Scientist: The target is a PemK/MazF family toxin of a type II toxin-antitoxin system from Pseudomonadota, with this sequence: MKRGDFVTITMQGDFGKPRPALVIQANHFSESATVTVLPVTSTLVAAPLLRIKLQPEMENGLQKPSQVMIDKIMTVKREKVGPTFGRLDANVLVEVERCLALFLGIAK

The starting antibody Fv, numbered sequentially along its heavy (H:) and light (L:) chains, is: VH: QVQLVQSGAEVKKPGSSVKVSCKASGGSFSSYYYHWVRQAPGQGLEWIGRILSKNDIINYNQKFKGRATITADKSTSTAYMELSSLRSEDTAVYYCARSDKSYPQLLAYWGQGTLVTVSS VL: QIQLTQSPSSLSASVGDRVTITCSASSSIEELYWYQQKPGKAPKAWIYYTDNLASGVPSRFSGSGSGTDYTLTISSLQPEDFATYYCQQGDYTTLTFGGGTKVEIK

A model of the two together, with the target as the first chain:
């Protein structure tokens, strides 16, 4: 898996249902025992800078209008990560990175 | 205008492998999912897996993981499915199908099918 | 992985009959697709995204449903409609088919 991939994750308390997530860790750490991701939701809210809106596309593999959740970064064990099913457009990934830097207080 | 042409029928012995090809025409090959579906005689449809070759994304039905290998050759616009360790239960017609442009999970275009017979 | 259960597995009907085929999902799904298959032929896309007819499909066909329960209906069965019908869904990484419903001449 690579930075910018969409994968499924299984979270505690989800009754085992897979959820979409965006891989955001650098590719240098691709062999780590854990994977750091931003969750993806189809529950759309108006929250600029905290939600990046995505439309379904062949390449991203999303089934319905979705949002990447900038403020819900999480790290999961690799065994909780399902197969890659899509990839985020590189230009949109830059926007995600910008929003994440602002959220974390790294950017001015 | 979209056409999927599959390789011819094959007869195989148990324990061997088979590789079925699917040549696509009428579009941008690498930008679509190509799916493999099989149908045993008198039985229903069974999804094996799919490939999106632009991004090297491959997904398998867990039942076939470890025995099925799906690949693609962009230069010839051809998808492949190889099934190893064949058993008599693998006797089926194997179809390739291409996704719809707007609905990636819709199998919009189908090949003619390839009969694979596994017998001793 | 979501399982699809089609009912009935087969039915016999006469030309002019109203026919209803059901497809039940093991958990809630968002999109359901239907395929028609005749003997010796590849399946054809028939109804997409629950209720949209594929190109060339007669208006006597309709689809409906939501959540876990979906139907395909033929309002007045014609001789060319005798076939096997499959429902299908997909999540992010997998596709599954229902077991099929064979529609036969009574």
């Amino acid at each position: 898996m690579k930075r910018g991939d969409f994968v499924t994750i299984t979270m505690q308390g989800d009754f085992g249902k897979p959820r979409p997530a965006l891989v955001i860790q650098a590719n240098h750490f691709s062999e780590s025992a854990t994977v750091t991701v931003l969750p993806v939701t189809s529950t759309l809210v108006a929250a600029p800078l905290l939600r990046i809106k995505l439309q379904p596309e062949m390449e991203n593999g999303l089934q319905k209008p979705s949002q990447v959740m900038i403020d819900k970064i999480m790290t999961v064990k690799r065994e909780k990560v399902g197969p890659t099913f899509g990839r985020l457009d590189a230009n949109v990934l830059v926007e995600v990175e910008r929003c994440l830097a602002l959220f974390l207080g790294i950017a001015k | 205008q979209v056409q999927l042409v599959q390789s011819g029928a094959e007869v195989k012995k148990p324990g061997s492998s088979v590789k079925v090809s699917c040549k696509a025409s009428g579009g941008s090959f690498s930008s679509y999912y190509y799916h493999w579906v099989r149908q045993a005689p008198g039985q229903g449809l069974e999804w094996i897996g799919r490939i999106l070759s632009k991004n090297d994304i491959i997904n398998y039905n867990q039942k076939f993981k470890g025995r099925a290998t799906i690949t693609a050759d962009k230069s010839t616009s051809t998808a492949y499915m190889e099934l190893s360790s064949l058993r008599s239960e693998d006797t089926a017609v194997y179809y390739c199908a291409r996704s719809d442009k707007s609905y990636p999970q819709l199998l919009a275009y189908w090949g003619q099918g390839t009969l694979v017979t596994v017998s001793s | 992985q979501i399982q699809l259960t089609q009912s009935p597995s087969s039915l016999s009907a006469s030309v002019g009959d109203r026919v209803t085929i059901t497809c039940s999902a093991s958990s809630s799904i968002e999109e359901l697709y239907w395929y028609q298959q005749k003997p010796g032929k590849a399946p054809k896309a028939w109804i997409y995204y629950t209720d949209n007819l594929a190109s060339g499909v007669p208006s006597r066909f309709s689809g409906s449903g939501s959540g876990t329960d979906y139907t395909l209906t033929i309002s007045s069965l014609q001789p060319e409609d005798f076939a096997t019908y499959y429902c299908q869904q997909g999540d992010y990484t997998t596709l599954t088919f229902g077991g099929g419903t064979k529609v036969e001449i009574k």

Colleague: Every structure here, and every verdict on whether binding rises, falls or holds, is computed rather than measured.

Scientist: Is the H:N59S variant a poorer binder of the target than the starting design?

Colleague: Yes, it is predicted to be a far poorer binder. H:N59, in CDR-H2, hydrogen bonds to the backbone of target T84. Serine is shorter and may be unable to reach that backbone, but the variant has no reliable bound structure in which to check. The starting design remains the current lead.

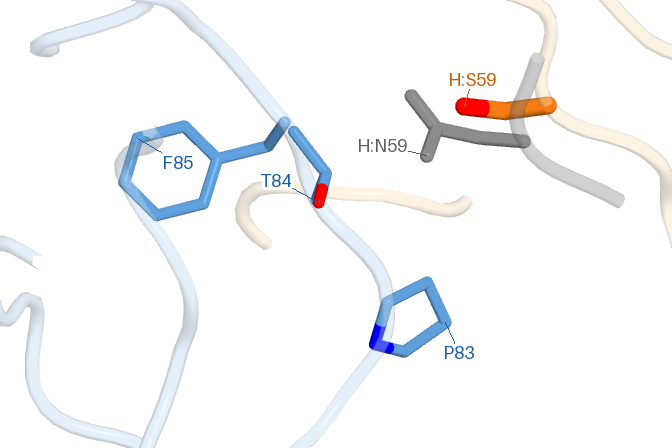
H:N59S beside target P83, T84 and F85, with the old side chain in gray, the new one in orange and target residues in blue. In every panel, a dashed line is a polar contact in that particular model; only those that persist from model to model count as bonds in the text.

Scientist: How would binding shift if the binder took on H:K101F/L:T93M?

Colleague: It is expected to weaken sharply. H:K101 in CDR-H3 only grazes target M58, while L:T93 in CDR-L3 rests against target P83 and F85. A long methionine might crowd a spot that suits compact threonine. However, the variant cannot be placed on the target with confidence, and either replacement could be responsible. Neither is kept.

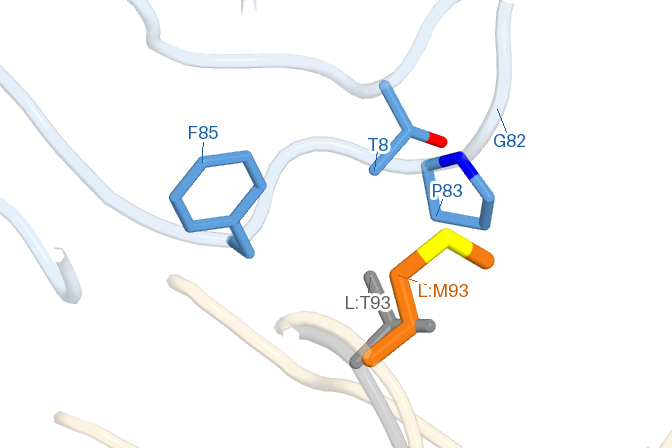
L:T93M with target T8, G82, P83 and F85.

Scientist: Suppose someone swaps in H:N55H. Is that an upgrade for binding?

Colleague: Yes, a predicted upgrade. In CDR-H2, the asparagine lies against target R87. Histidine keeps that contact and adds a hydrogen bond to target E59, and elsewhere H:Y32 settles against target M58. The imidazole ring offers both a flat surface and hydrogen-bonding nitrogens, which plausibly suits a place between arginine and glutamate. This variant becomes the current lead.

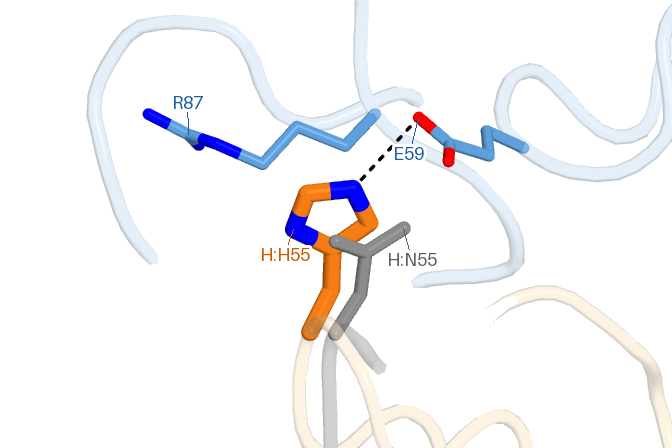
H:N55H with target E59 and R87.

Scientist: Rate H:S31K/L:G90S as a modification to binding.

Colleague: Beneficial, according to the prediction, though the contacts do not show why. In CDR-H1, H:K31 only brushes target M58 and E59, just like the serine it replaces. In CDR-L3, L:S90 retains glycine's backbone hydrogen bond to target Q63. Lysine might be drawn toward the glutamate, or serine might steady its loop. Both replacements are carried forward.

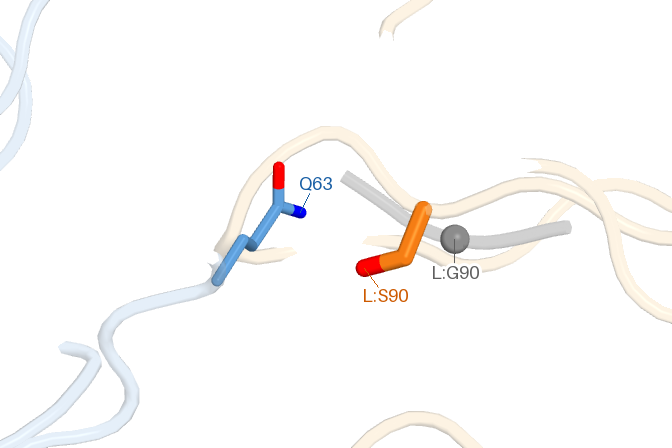
L:G90S with target Q63.

Scientist: In which direction does H:K54N/L:E30D push binding?

Colleague: Downward, as modelled. H:K54 in CDR-H2 lies along target E59 and forms a salt bridge with it, whereas the shorter, neutral asparagine hardly reaches it. In CDR-L1, L:E30D preserves both the packing and the salt bridge with target K64. Elsewhere, H:K31 comes against target E59 and H:D56 pairs with target R87, while H:H55 loses its packing against that arginine. The missing lysine salt bridge is a likely cost, though this trial does not isolate it. The current lead stands.

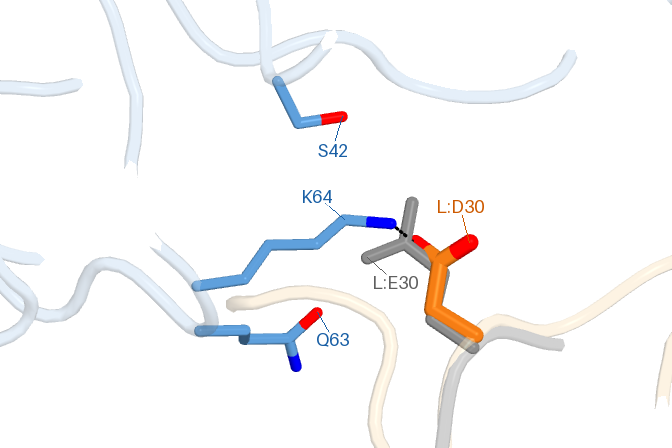
L:E30D with target S42, Q63 and K64.

Scientist: Is the L:S90L/L:Y92N variant a poorer binder than the current lead?

Colleague: Yes, it is computed to be poorer. L:L90 still bonds to target Q63 through its backbone. The visible loss is at L:Y92, which spreads from CDR-L3 across target T8, P20, L62, Q63 and F85, where asparagine retains only F85. This largely nonpolar patch probably prefers a broad aromatic ring to a small amide, although the new leucine may also contribute. The pair is dropped.

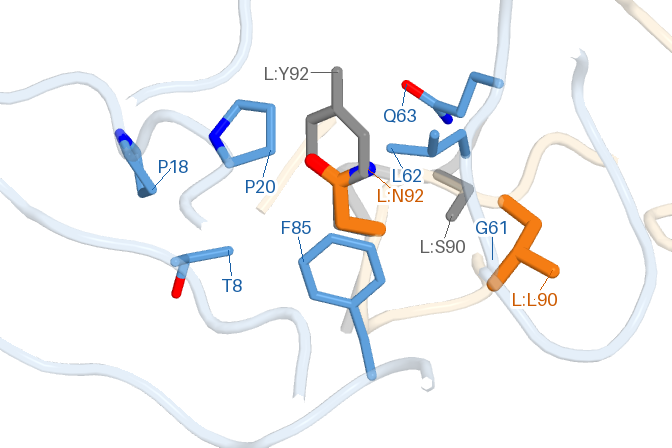
L:Y92N and L:S90L with target residues including T8, P20, L62, Q63 and F85.

Scientist: How would binding shift with L:Y49D/L:S90G?

Colleague: It is predicted to stay about the same. L:Y49 in CDR-L2 hydrogen bonds to the backbone of target Q63, and aspartate has no lasting contact there. Restoring L:G90 preserves the backbone bond to target Q63, as glycine, serine and leucine all can. The tyrosine's bond may be worth little, or the replacements may offset each other. The current lead keeps L:Y49 and L:S90.

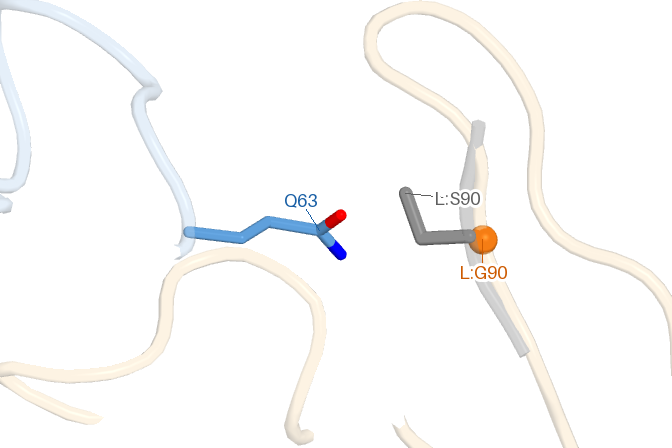
L:S90G with target Q63.

Scientist: Suppose the binder takes H:S99T/L:Y49R. Would that be an upgrade?

Colleague: Yes, the prediction is an upgrade, but the contacts leave it unexplained. H:T99 in CDR-H3 sits against target M58 as serine does, with an extra methyl group. L:R49 gives up the tyrosine's hydrogen bond and only skims target Q63. This trial cannot divide the credit, and both replacements enter the current lead.

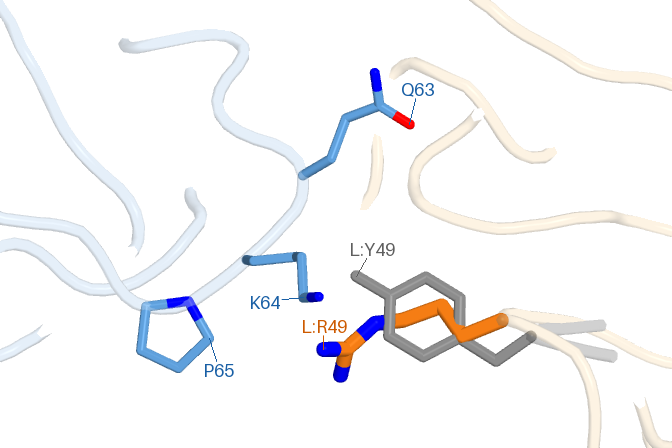
L:Y49R with target Q63, K64 and P65.

Scientist: How do you rate H:L52F/H:P104L for binding?

Colleague: Most likely beneficial, by the computed result. In CDR-H2, H:L52 scarcely meets target E59, while phenylalanine presses against both M58 and E59. In CDR-H3, H:L104 covers target M58 and G61 as proline does. H:H55 also gains a hydrogen bond to target R87, and the backbone of L:D91 bonds to target Q63, while H:Q105 loses its bond to the backbone of target G61. Fuller nonpolar enclosure of the methionine is a reasonable explanation for the pair's effect. Both are kept.

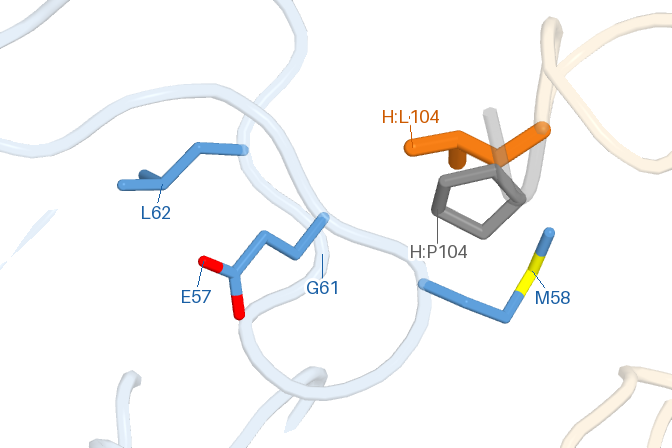
H:P104L with target E57, M58, G61 and L62.

Scientist: Which way does H:Y33W/H:D100H/H:Q105G move binding?

Colleague: Upward, in the prediction. H:Y33 in CDR-H1 lies against target M58 and hydrogen bonds to the backbone of target F85. Tryptophan packs against both and bonds to the backbone of M58 instead. In CDR-H3, H:D100H leaves only a glancing contact with target M58 either way, and H:Q105G gives up packing against target Q63. Around them, H:Y32 gains packing against target M58 as H:T99 loses it, and L:Y92 leaves target T8 and Q63.

The larger indole may span the methionine and phenylalanine better while still donating a hydrogen bond, but its share cannot be separated from the others. All three join the current lead.

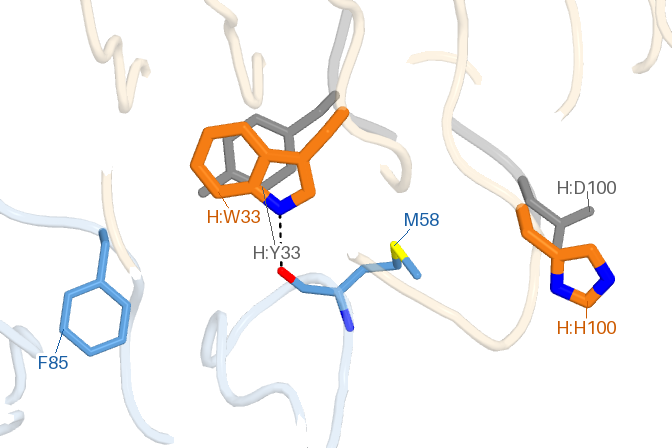
H:Y33W and H:D100H with target M58 and F85.

Scientist: Does H:I58T/L:R49Y make a poorer binder than the current lead?

Colleague: Yes, a poorer one is predicted. Neither H:I58 in CDR-H2 nor L:R49 has a persistent target contact in the current lead. The threonine just grazes target T84, the tyrosine just grazes target Q63, and H:L104 adds packing against target E57. These contacts do not account for the decline, and neither replacement is retained.

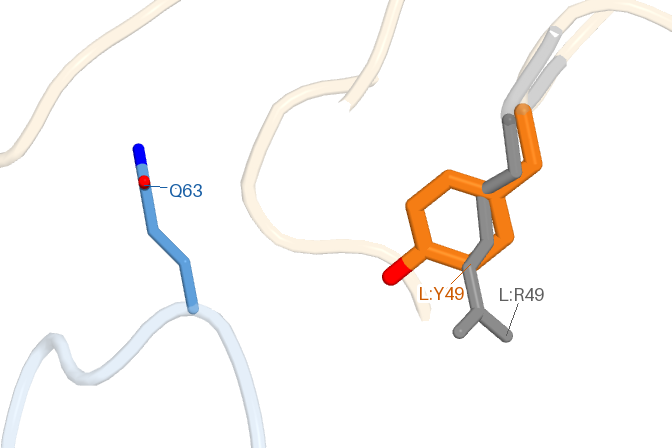
L:R49Y with target Q63.

Scientist: How would binding shift with L:R49Y alone?

Colleague: It is expected to weaken. Neither side chain holds a steady contact with the target here, and the variant even adds packing of H:L104 against target E57 and L:Y92 against target Q63. This trial isolates a preference for arginine over tyrosine in the current lead, yet the contacts give no reason for it. The effect may be indirect, through the neighboring loops. L:R49 stays.

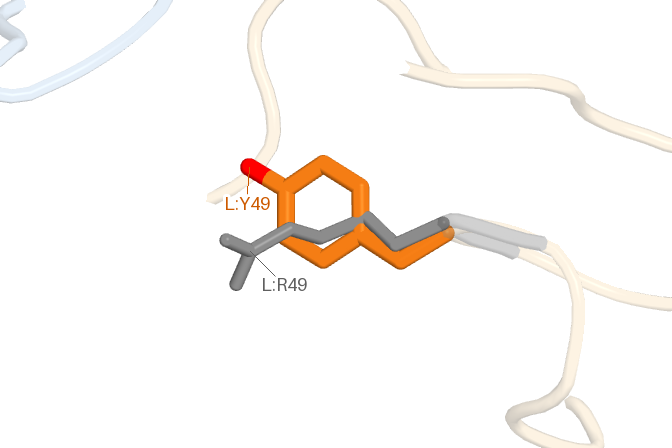
L:R49Y, with no target residue near enough to be drawn.

Scientist: Suppose H:N59D is swapped in. Is that an upgrade?

Colleague: No, it is a large predicted downgrade. The hydrogen bond from H:N59 to the backbone of target T84 disappears, and aspartate only brushes target P83, T84 and F85, although L:Y92 regains target T8. Aspartate is about the size of asparagine, but it is negative and lacks the amide hydrogen bond donor. Taken with the serine trial, this suggests that the position needs both sufficient reach and a donor. The asparagine is kept.

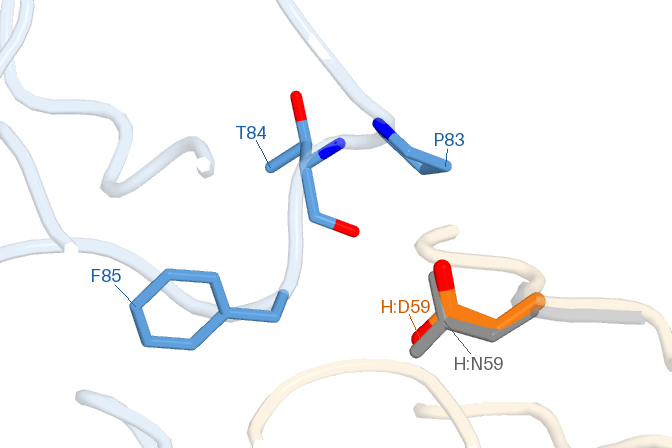
H:N59D with target P83, T84 and F85.

Scientist: Rate H:F52H/H:H100G as a change to binding.

Colleague: Very harmful, as computed. H:F52 packs against target M58 and E59, while histidine makes only faint contact with them. H:H100 and its glycine replacement are both at the fringe of target M58. H:Y32 also loses its packing against that methionine, while H:T99 regains it. Since leucine and histidine both make less contact than H:F52, a large nonpolar ring seems to fit best, though glycine could also loosen CDR-H3. The current lead is unchanged.

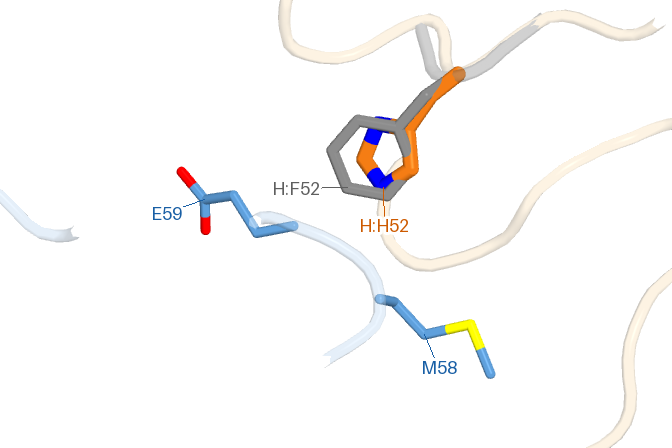
H:F52H with target M58 and E59.

Scientist: In which direction does H:S102K/L:T94S push binding?

Colleague: Nowhere much; predicted binding stays put. In CDR-H3, H:S102 and the lysine replacing it both merely skim target M58. In CDR-L3, neither L:T94 nor serine keeps in contact with the target. These peripheral positions appear to tolerate the replacements, which are not carried forward.

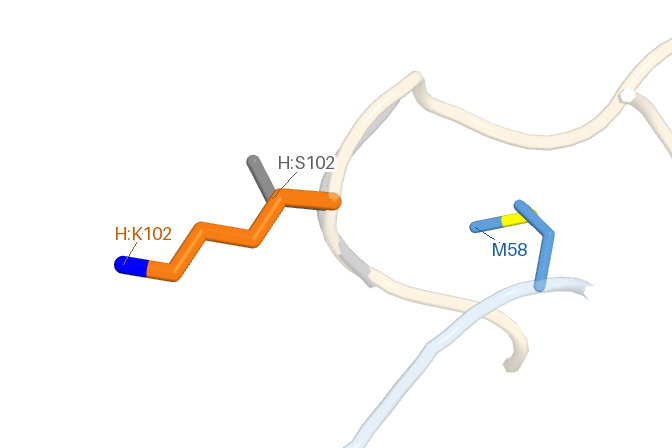
H:S102K with target M58.

Scientist: Which design is best overall?

Colleague: The one carrying H:S31K/H:Y33W/H:L52F/H:N55H/H:S99T/H:D100H/H:P104L/H:Q105G and L:Y49R/L:G90S. It is predicted to bind far better than the start, and its interface is modelled with confidence. Its sequence is: VH: QVQLVQSGAEVKKPGSSVKVSCKASGGSFSKYWYHWVRQAPGQGLEWIGRIFSKHDIINYNQKFKGRATITADKSTSTAYMELSSLRSEDTAVYYCARTHKSYLGLLAYWGQGTLVTVSS VL: QIQLTQSPSSLSASVGDRVTITCSASSSIEELYWYQQKPGKAPKAWIYRTDNLASGVPSRFSGSGSGTDYTLTISSLQPEDFATYYCQQSDYTTLTFGGGTKVEIK

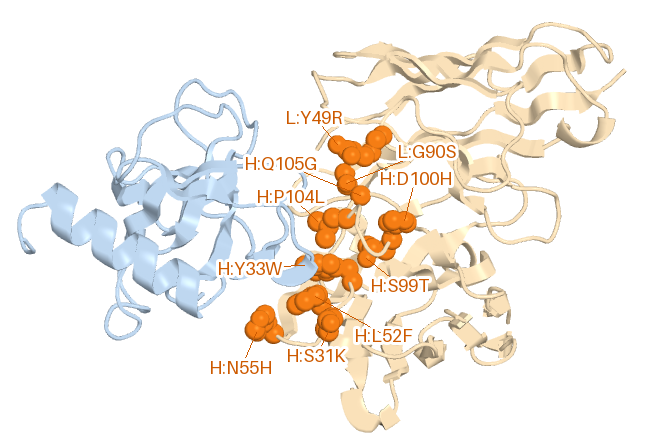
The whole final complex, with the target in pale blue, the binder in pale orange and the side chains that differ from the start as orange spheres.

Scientist: So what does this target want from a binder?

Colleague: The predictions favor aromatic and nonpolar side chains around target M58, supplied here by H:Y32, H:W33, H:F52 and H:L104, although the replacements among these arrive in combinations. They also favor covering target F85 and its neighbors with H:W33, H:I57, compact L:T93 and aromatic L:Y92, which also reaches target P20.

Among polar contacts, the clearest preference is for the amide of H:N59 at the backbone of target T84. The favored design also has H:H55 bonding to target E59 and R87, positive H:K54 paired with target E59, and negative L:E30 paired with target K64. L:S90 and the backbone of L:D91 bond to target Q63. L:R49 is preferred to tyrosine despite having no steady contact.

The predictions argue most directly against serine or aspartate in place of H:N59. Less certainly, because the evidence comes from paired replacements, they discourage smaller polar residues at H:F52 or L:Y92, removing the charge of H:K54, and adding nonpolar bulk at H:K101 and L:T93 together.